Client: My target is an ABC transporter ATPase from Saprospiraceae, possibly just one domain of it.

Target: MRNLLAFPDESRVWIYQADRPFEDGDIPKINADIESFCTQWTSHNHELKAIGGVMHDLFVVLVVDETNSSASGCSIDKSVSFVKSLELKYGRKLLERNNVAWLDQDEQLQITPLACLKAVVESGRVKMDTRVFDNLVTTRKDYISRWTVPLGESWMKRFVK

Starting minibinder: PREELRKIHGRDPVAKNTFEAIVDMLQNGGEPIEELIKTIRELAYVFGLRAARLMIAVLKELQ

Co-folded model of the target and the binder:
């Protein structure tokens, strides 16, 4: 099945945050490229299941179930090569971790350079209970429950002390 | 709410396909709507809070 609920909790999740939101006209094309990649990937190893898509106009997310795969160390190298192709095609940086994505009081997604996070907290725009995106989650379980967490419960807290 | 959700799902195929599975569970699977609403709330930050609220509203209309 091609939905998130059909994947086991231990499925691998890869989250690539763009340096800025994708253009509206590009999003259907990016989603088609992701679908094509997942189809090619699973056709080379039919024991794999994979889905993916653009999330929040900002992230490329891949979910991979390797439960039945006997041969595959489904490699970060394949996902990184694919993501590099997206970078070139759409003019975005997807492999850098220089920015923090967060949800403001109106539930709108905001992007702040990590180097500026302390200043944004000091200004009052971000607080310890502001939800930030933790792109370092690696399992479907943590993706569902911990992709967003309060800043005060995140690894990013150390950058605002 | 249906048209607005349709626009969101046009940009997010994982959310779209997941909601279609939830609708199938309601209509064909006999799942109580209250359990499906709980599921949507657990996914709210994955798909977006506005998308989750629209999904709940649409699901209730289909009941």
């Amino acid at each position: 099945m091609r939905n998130l609920l059909a994947f086991p909790d231990e499925s691998r999740v890869w989250i690539y945050q763009a340096d800025r939101p994708f253009e509206d006209g590009d999003i259907p094309k990016i989603n088609a490229d992701i679908e094509s990649f997942c189809t090619q990937w699973t056709s080379h190893n039919h024991e794999l299941k994979a889905i993916g898509g653009v999330m929040h106009d900002l992230f490329v997310v891949l979910v991979v179930d390797e439960t039945n795969s006997s041969a595959s160390g489904c490699s970060i190298d394949k996902s990184v090569s694919f993501v590099k192709s997206l970078e070139l095609k759409y003019g975005r940086k997807l492999l850098e971790r220089n920015n923090v994505a967060w949800l403001d009081q109106d539930e709108q997604l905001q992007i702040t350079p990590l180097a500026c996070l302390k200043a944004v907290v000091e200004s009052g725009r971000v607080k310890m209970d502001t939800r930030v995106f933790d792109n370092l989650v690696t399992t479907r379980k943590d993706y569902i429950s911990r992709w967003t967490v309060p800043l005060g419960e995140s690894w990013m807290k150390r950058f605002v002390k | 709410p249906r048209e607005e959700l349709r626009k969101i799902h046009g940009r997010d195929p994982v959310a779209k396909n997941t909601f279609e599975a939830i609708v199938d569970m309601l209509q064909n699977g006999g799942e109580p709507i209250e359990e499906l609403i709980k599921t949507i709330r657990e996914l709210a930050y994955v798909f977006g809070l506005r998308a989750a609220r629209l999904m709940i509203a649409v699901l209730k209309e289909l009941q």

Where is the site?

Consultant: It spans the target's N-terminal residues, the stretch from Asp24 to Asn31, the segment from Ile51 to Asp57, and residues including Glu107, Tyr143 and Ile144. Every structure and binding verdict here is computed, not measured.

Client: Briefly: Ile22Asn/Leu43Pro/Tyr45Glu in the binder, and binding? Ile22 rests on the target's Leu5 and Leu43 on its Ile144, while Tyr45 contacts its His56, Leu103, Arg131 and Thr148.

Consultant: Predicted to impair it severely, leaving no reliable docking. Three packing side chains go and proline may break a helix, but their effects can't be separated.

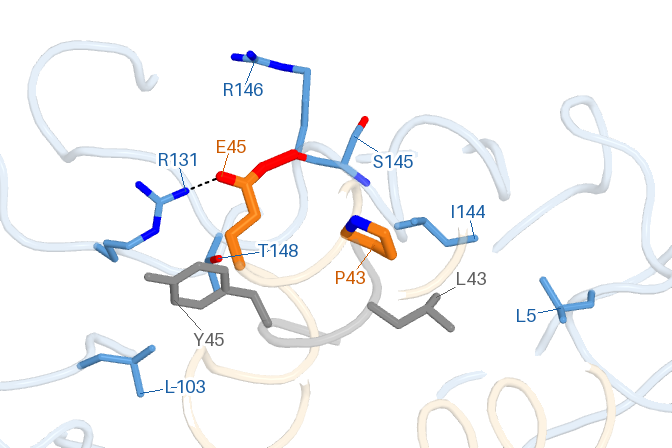
Tyr45Glu and Leu43Pro near the target's Leu103, Arg131 and Ile144, with old side chains gray, new ones orange and target residues blue. These views use one predicted model apiece and draw its polar contacts as dashes; the discussion ignores those that don't recur across predictions.

Client: Does Leu43Lys alone, at that Ile144 contact, weaken binding?

Consultant: Yes, sharply, in the prediction, and the binder's placement becomes uncertain. A charge probably suits this hydrophobic spot poorly.

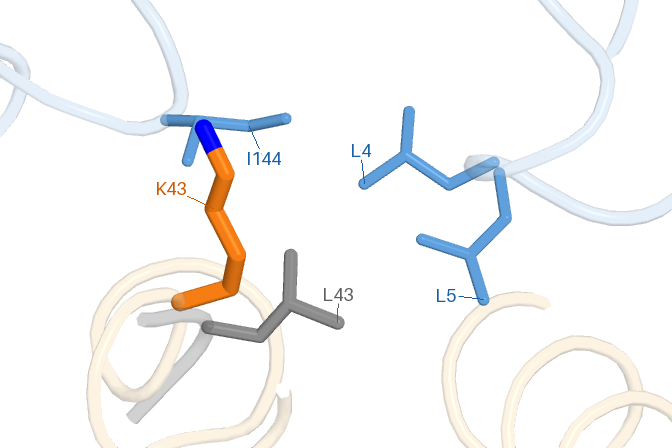
Leu43Lys overlaid on the earlier pose, with the target's Leu4, Leu5 and Ile144.

Client: I'm planning to introduce Glu42His. Glu42 only grazes the target's Ile144. What happens to binding?

Consultant: Predicted binding falls steeply, with no dependable complex. So slight a contact doesn't explain that.

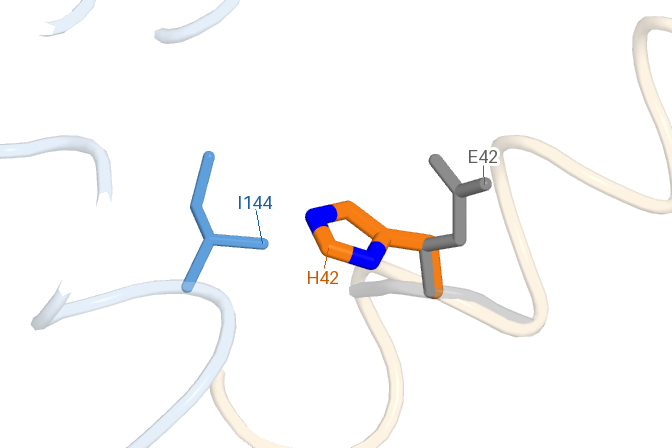
Glu42His overlaid on the earlier pose, beside the target's Ile144.

Client: Briefly: Ala21Ile and binding? Ala21 sits against the target's Asn3.

Consultant: Expected to impair it greatly, with no clear binding mode. There may be room for only a small side chain.

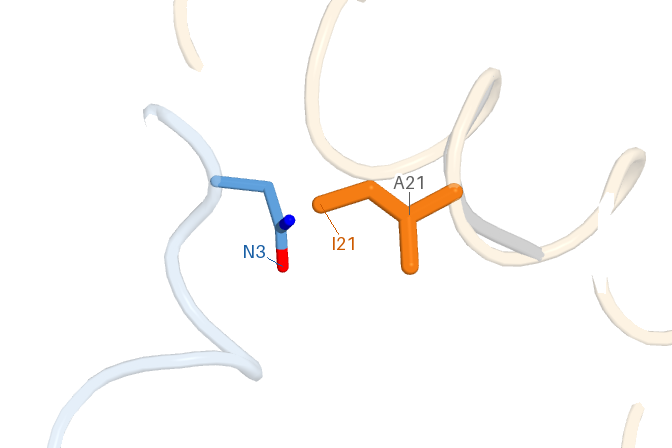
Ala21Ile overlaid on the earlier pose, beside the target's Asn3.

Client: Does Arg11Met/Ala21Asn/Gly48Thr weaken binding? Arg11 forms salt bridges with the target's Asp24 and Asp57 and contacts its Ile27 and Asn31. Ala21 meets its Asn3, and Gly48 brushes its His56.

Consultant: Yes, heavily, as modelled, and the docking is unreliable. Methionine can't form those salt bridges, though added bulk at either other position could also be responsible.

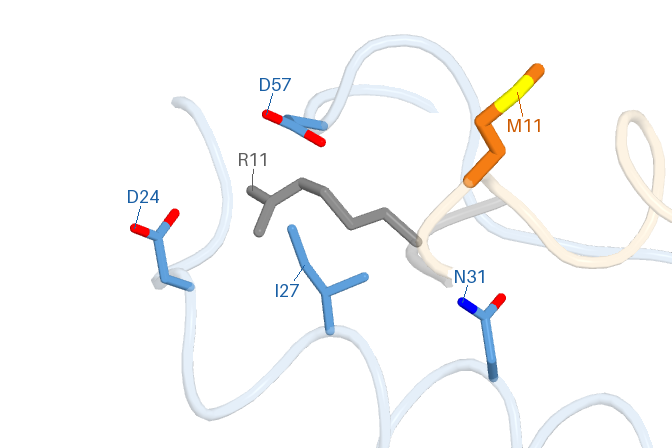
Arg11Met overlaid on the earlier pose, with the target's Asp24, Ile27, Asn31 and Asp57.

Client: I'm planning Val46Ile. Val46 lies against the target's Tyr143 and Ile144, with a backbone hydrogen bond to its His56. What happens?

Consultant: Predicted binding increases, making this mutant the running best. Ile46 keeps those contacts and reaches the target's Trp147, perhaps filling the hydrophobic patch further. The binder's Tyr45 trades packing on Leu103 and Thr148 for a backbone hydrogen bond to Thr148, and its Asn17 leaves Asn3.

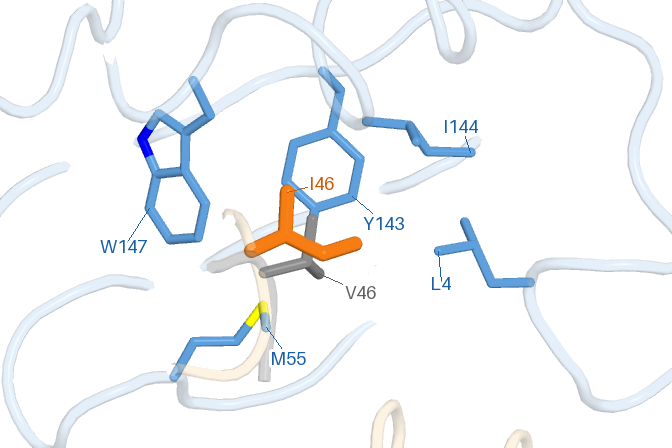
Val46Ile among the target's Tyr143, Ile144 and Trp147.

Client: Briefly: Arg53Phe on top of that? Arg53 makes a salt bridge with the target's Glu107.

Consultant: It badly impairs computed binding. Phe53 finds no lasting partner, and the binder's Tyr45 loses its bond to Thr148. Losing the charge pair is the likely cause.

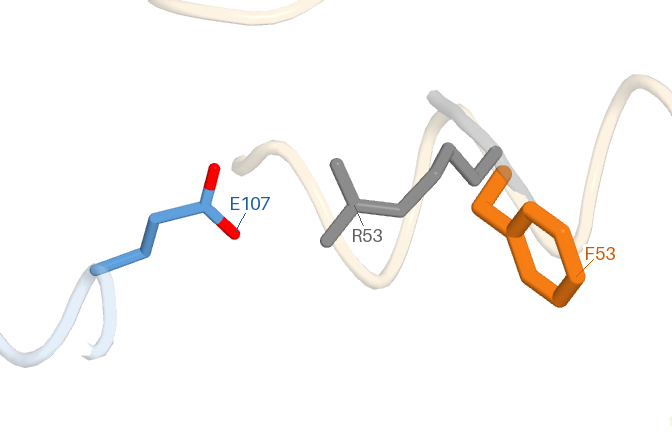
Arg53Phe beside the target's Glu107.

Client: Does Asp12Asn weaken binding? Asp12, in a loop, leans on the target's Met55.

Consultant: No, it is predicted to strengthen it, and joins Ile46 in the running best. Asn12 stays on Met55, which the binder's Val14 now also touches. Its Tyr45 regains His56 and Leu103 but loses the Thr148 bond. A neutral amide may sit more comfortably than a charge against methionine.

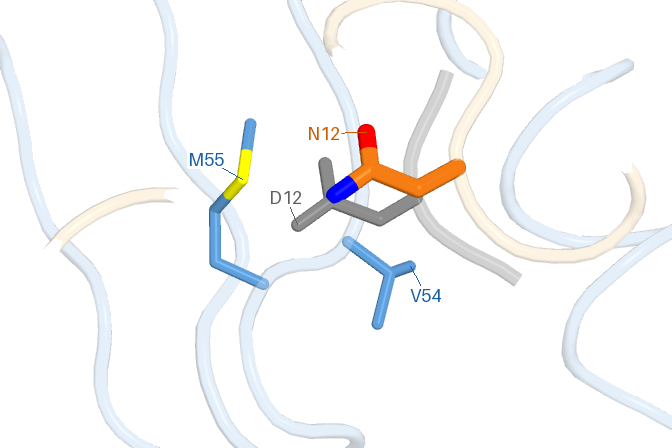
Asp12Asn beside the target's Val54 and Met55.

Client: I'm planning Val14Tyr/Asn17Leu/Ile46Gln. On the target, Val14 touches Gly52 and Met55, Asn17 touches Asn3, and Ile46 meets Leu4, His56, Tyr143 and Ile144. What happens?

Consultant: Modelled binding decreases drastically, and no trustworthy arrangement emerges. Tyrosine may crowd its site and glutamine puts a polar group on a hydrophobic patch, but no single mutation can be blamed.

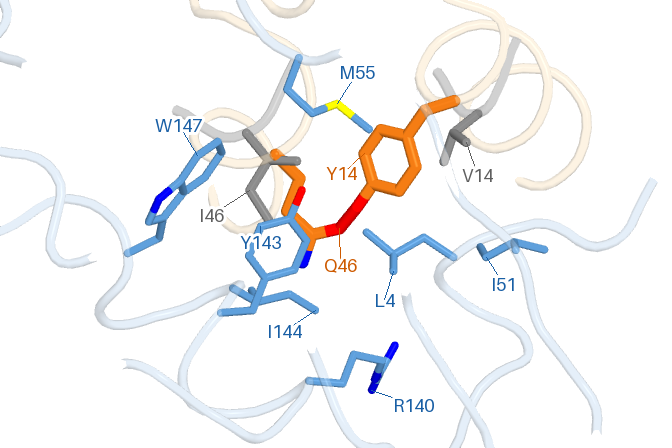
Val14Tyr and Ile46Gln overlaid on the earlier pose, with the target's Ile51, Met55, Tyr143 and Ile144.

Client: Briefly: Val14Gly alone, at that contact with Gly52 and Met55?

Consultant: Predicted to impair binding greatly. Gly14 merely skims the target's Met1, while the binder's Thr18 loses its hydrogen bond to Leu4 and its Ala21 leaves Asn3. Glycine probably leaves a gap and loosens the helix.

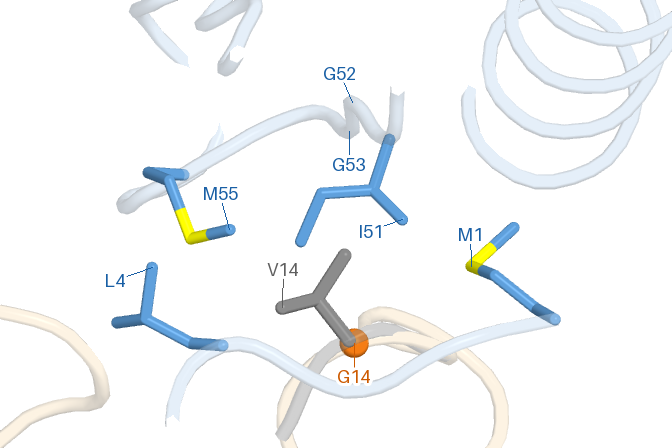
Val14Gly with the target's Met1, Gly52 and Met55.

Client: Does Glu42Tyr, at the glancing contact with Ile144, weaken binding?

Consultant: Yes, severely, by prediction, with no settled docking. Both rings tried here fare badly, so bulk or the lost negative charge may matter, though the contacts can't say which.

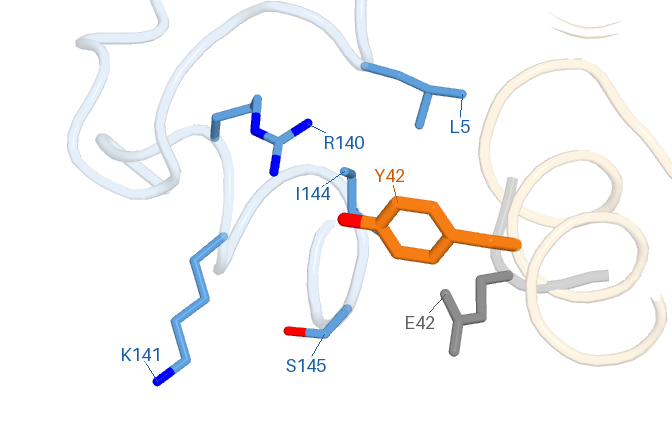
Glu42Tyr overlaid on the earlier pose, near the target's Arg140, Lys141 and Ile144.

Client: I'm planning Arg6Glu/His9Phe/Ile46Val. Arg6 and His9 have no regular target contact, and Ile46 still meets Leu4, His56, Tyr143 and Ile144. What happens?

Consultant: Predicted binding increases, and all three enter the running best alongside Asn12. Glu6 and Phe9 stay off the target, Val46 keeps those contacts except Leu4, and the binder's Asn17 gains Met1. That doesn't clearly explain the improvement, and nothing here shows that valine itself beats isoleucine.

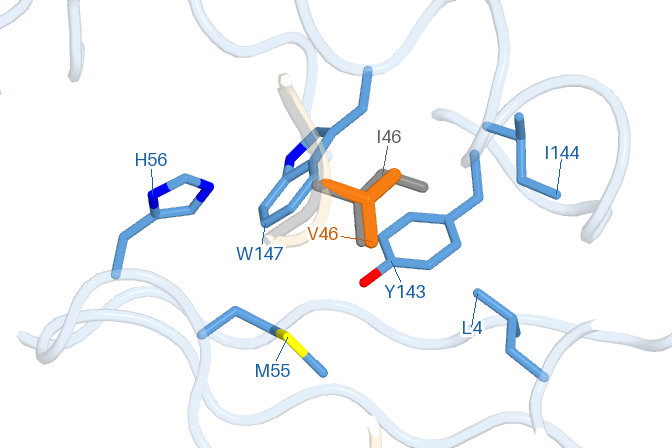
Ile46Val with the target's Leu4, His56, Tyr143 and Ile144.

Client: Briefly: Gly29Glu and binding? Gly29 is in a loop, clear of the target.

Consultant: No real effect is predicted, so it isn't kept. Glu29 makes no contact either, which probably explains the tolerance.

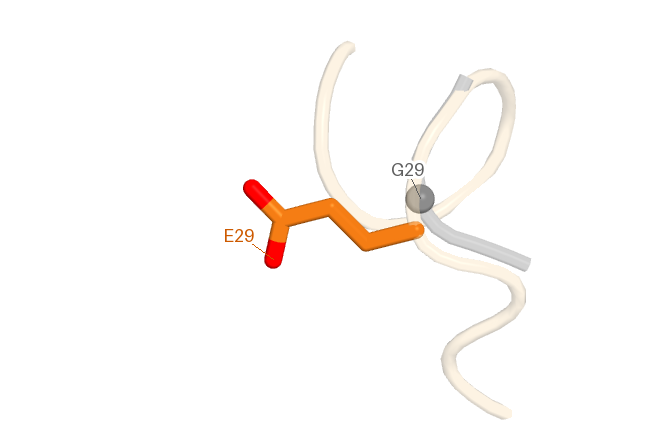
Gly29Glu, with no target residue close enough to draw.

Client: Does Val46Gly weaken binding? Val46 touches the target's His56, Tyr143 and Ile144.

Consultant: Yes, computed binding is far weaker. The backbone bond to His56 survives, and the binder's Asn17 gains one to Met1, but the packing on Tyr143 and Ile144 vanishes. That hydrophobic contact, which valine and isoleucine both supply, seems to be what counts.

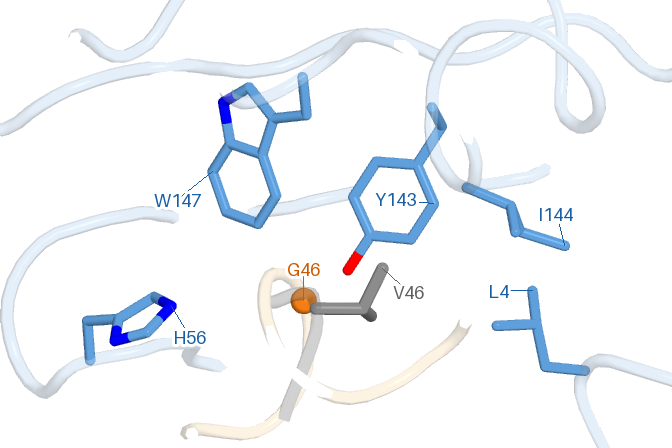
Val46Gly with the target's His56, Tyr143 and Ile144.

Client: I'm planning Phe9Leu/Gly10Glu/Met25Arg. Phe9 is off the interface, Gly10 grazes the target's Pro28, and Met25 its Leu5. What happens?

Consultant: Predicted binding stays about level, so the running best stands. Leu9 and Glu10 have no persistent contacts, and Arg25 still grazes Leu5. The binder's Val14 gains Ile51 and its Phe47 gains Leu4, while its Asn17 loses Met1. The mutated positions seem peripheral.

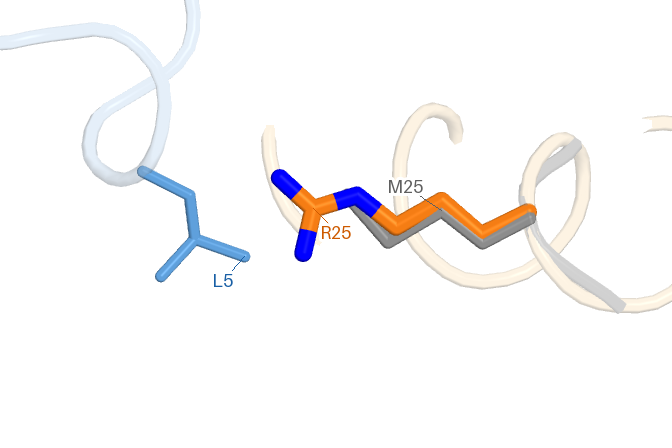
Met25Arg beside the target's Leu5.

Client: Briefly: Met25Gln, at that light Leu5 contact?

Consultant: Little effect is expected, and it isn't carried forward. Gln25 lets go of Leu5, suggesting that the contact contributes little.

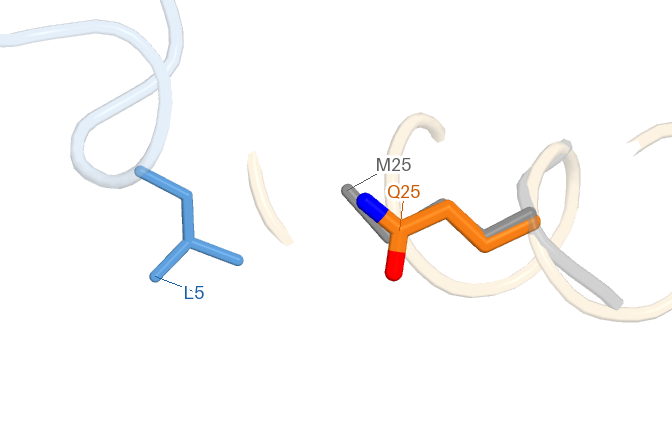
Met25Gln beside the target's Leu5.

Client: Which design is best overall?

Consultant: The one carrying Arg6Glu/His9Phe/Asp12Asn, with valine back at position 46. It is predicted to bind far better than the start, and its interface is modelled with confidence.

Final design: PREELEKIFGRNPVAKNTFEAIVDMLQNGGEPIEELIKTIRELAYVFGLRAARLMIAVLKELQ

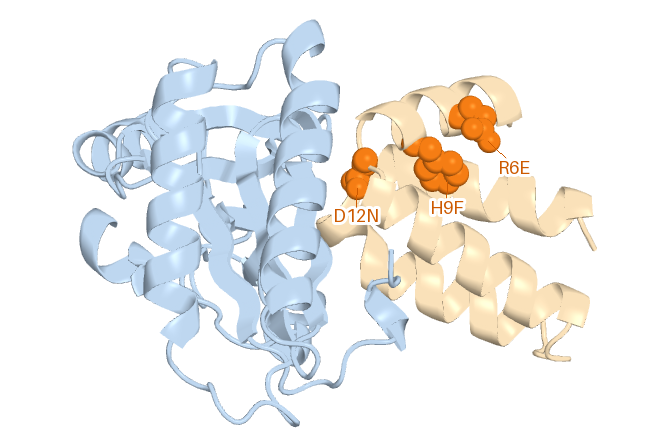
The whole final complex, with the target pale blue, the binder pale orange and side chains that differ from the start as orange spheres.

Client: So what does this target want from a binder?

Consultant: The predictions favor hydrophobic packing supported by charge pairs. They prefer the binder's Leu43 against the target's Ile144, valine or isoleucine at 46 against Tyr143 and Ile144, and Val14 against Gly52 and Met55. They also favor neutral Asn12 on Met55, small Ala21 beside Asn3, and Arg53 paired with Glu107. The binder's Arg11, bridging Asp24 and Asp57, and its Ile22 and Tyr45 look worth keeping, though none is tested alone.

They argue against glycine at binder positions 14 or 46, lysine at 43, bulk at 21, rings in place of Glu42, and losing the positive charge at 53. Positions 25 and 29 appear to tolerate polar substitutions.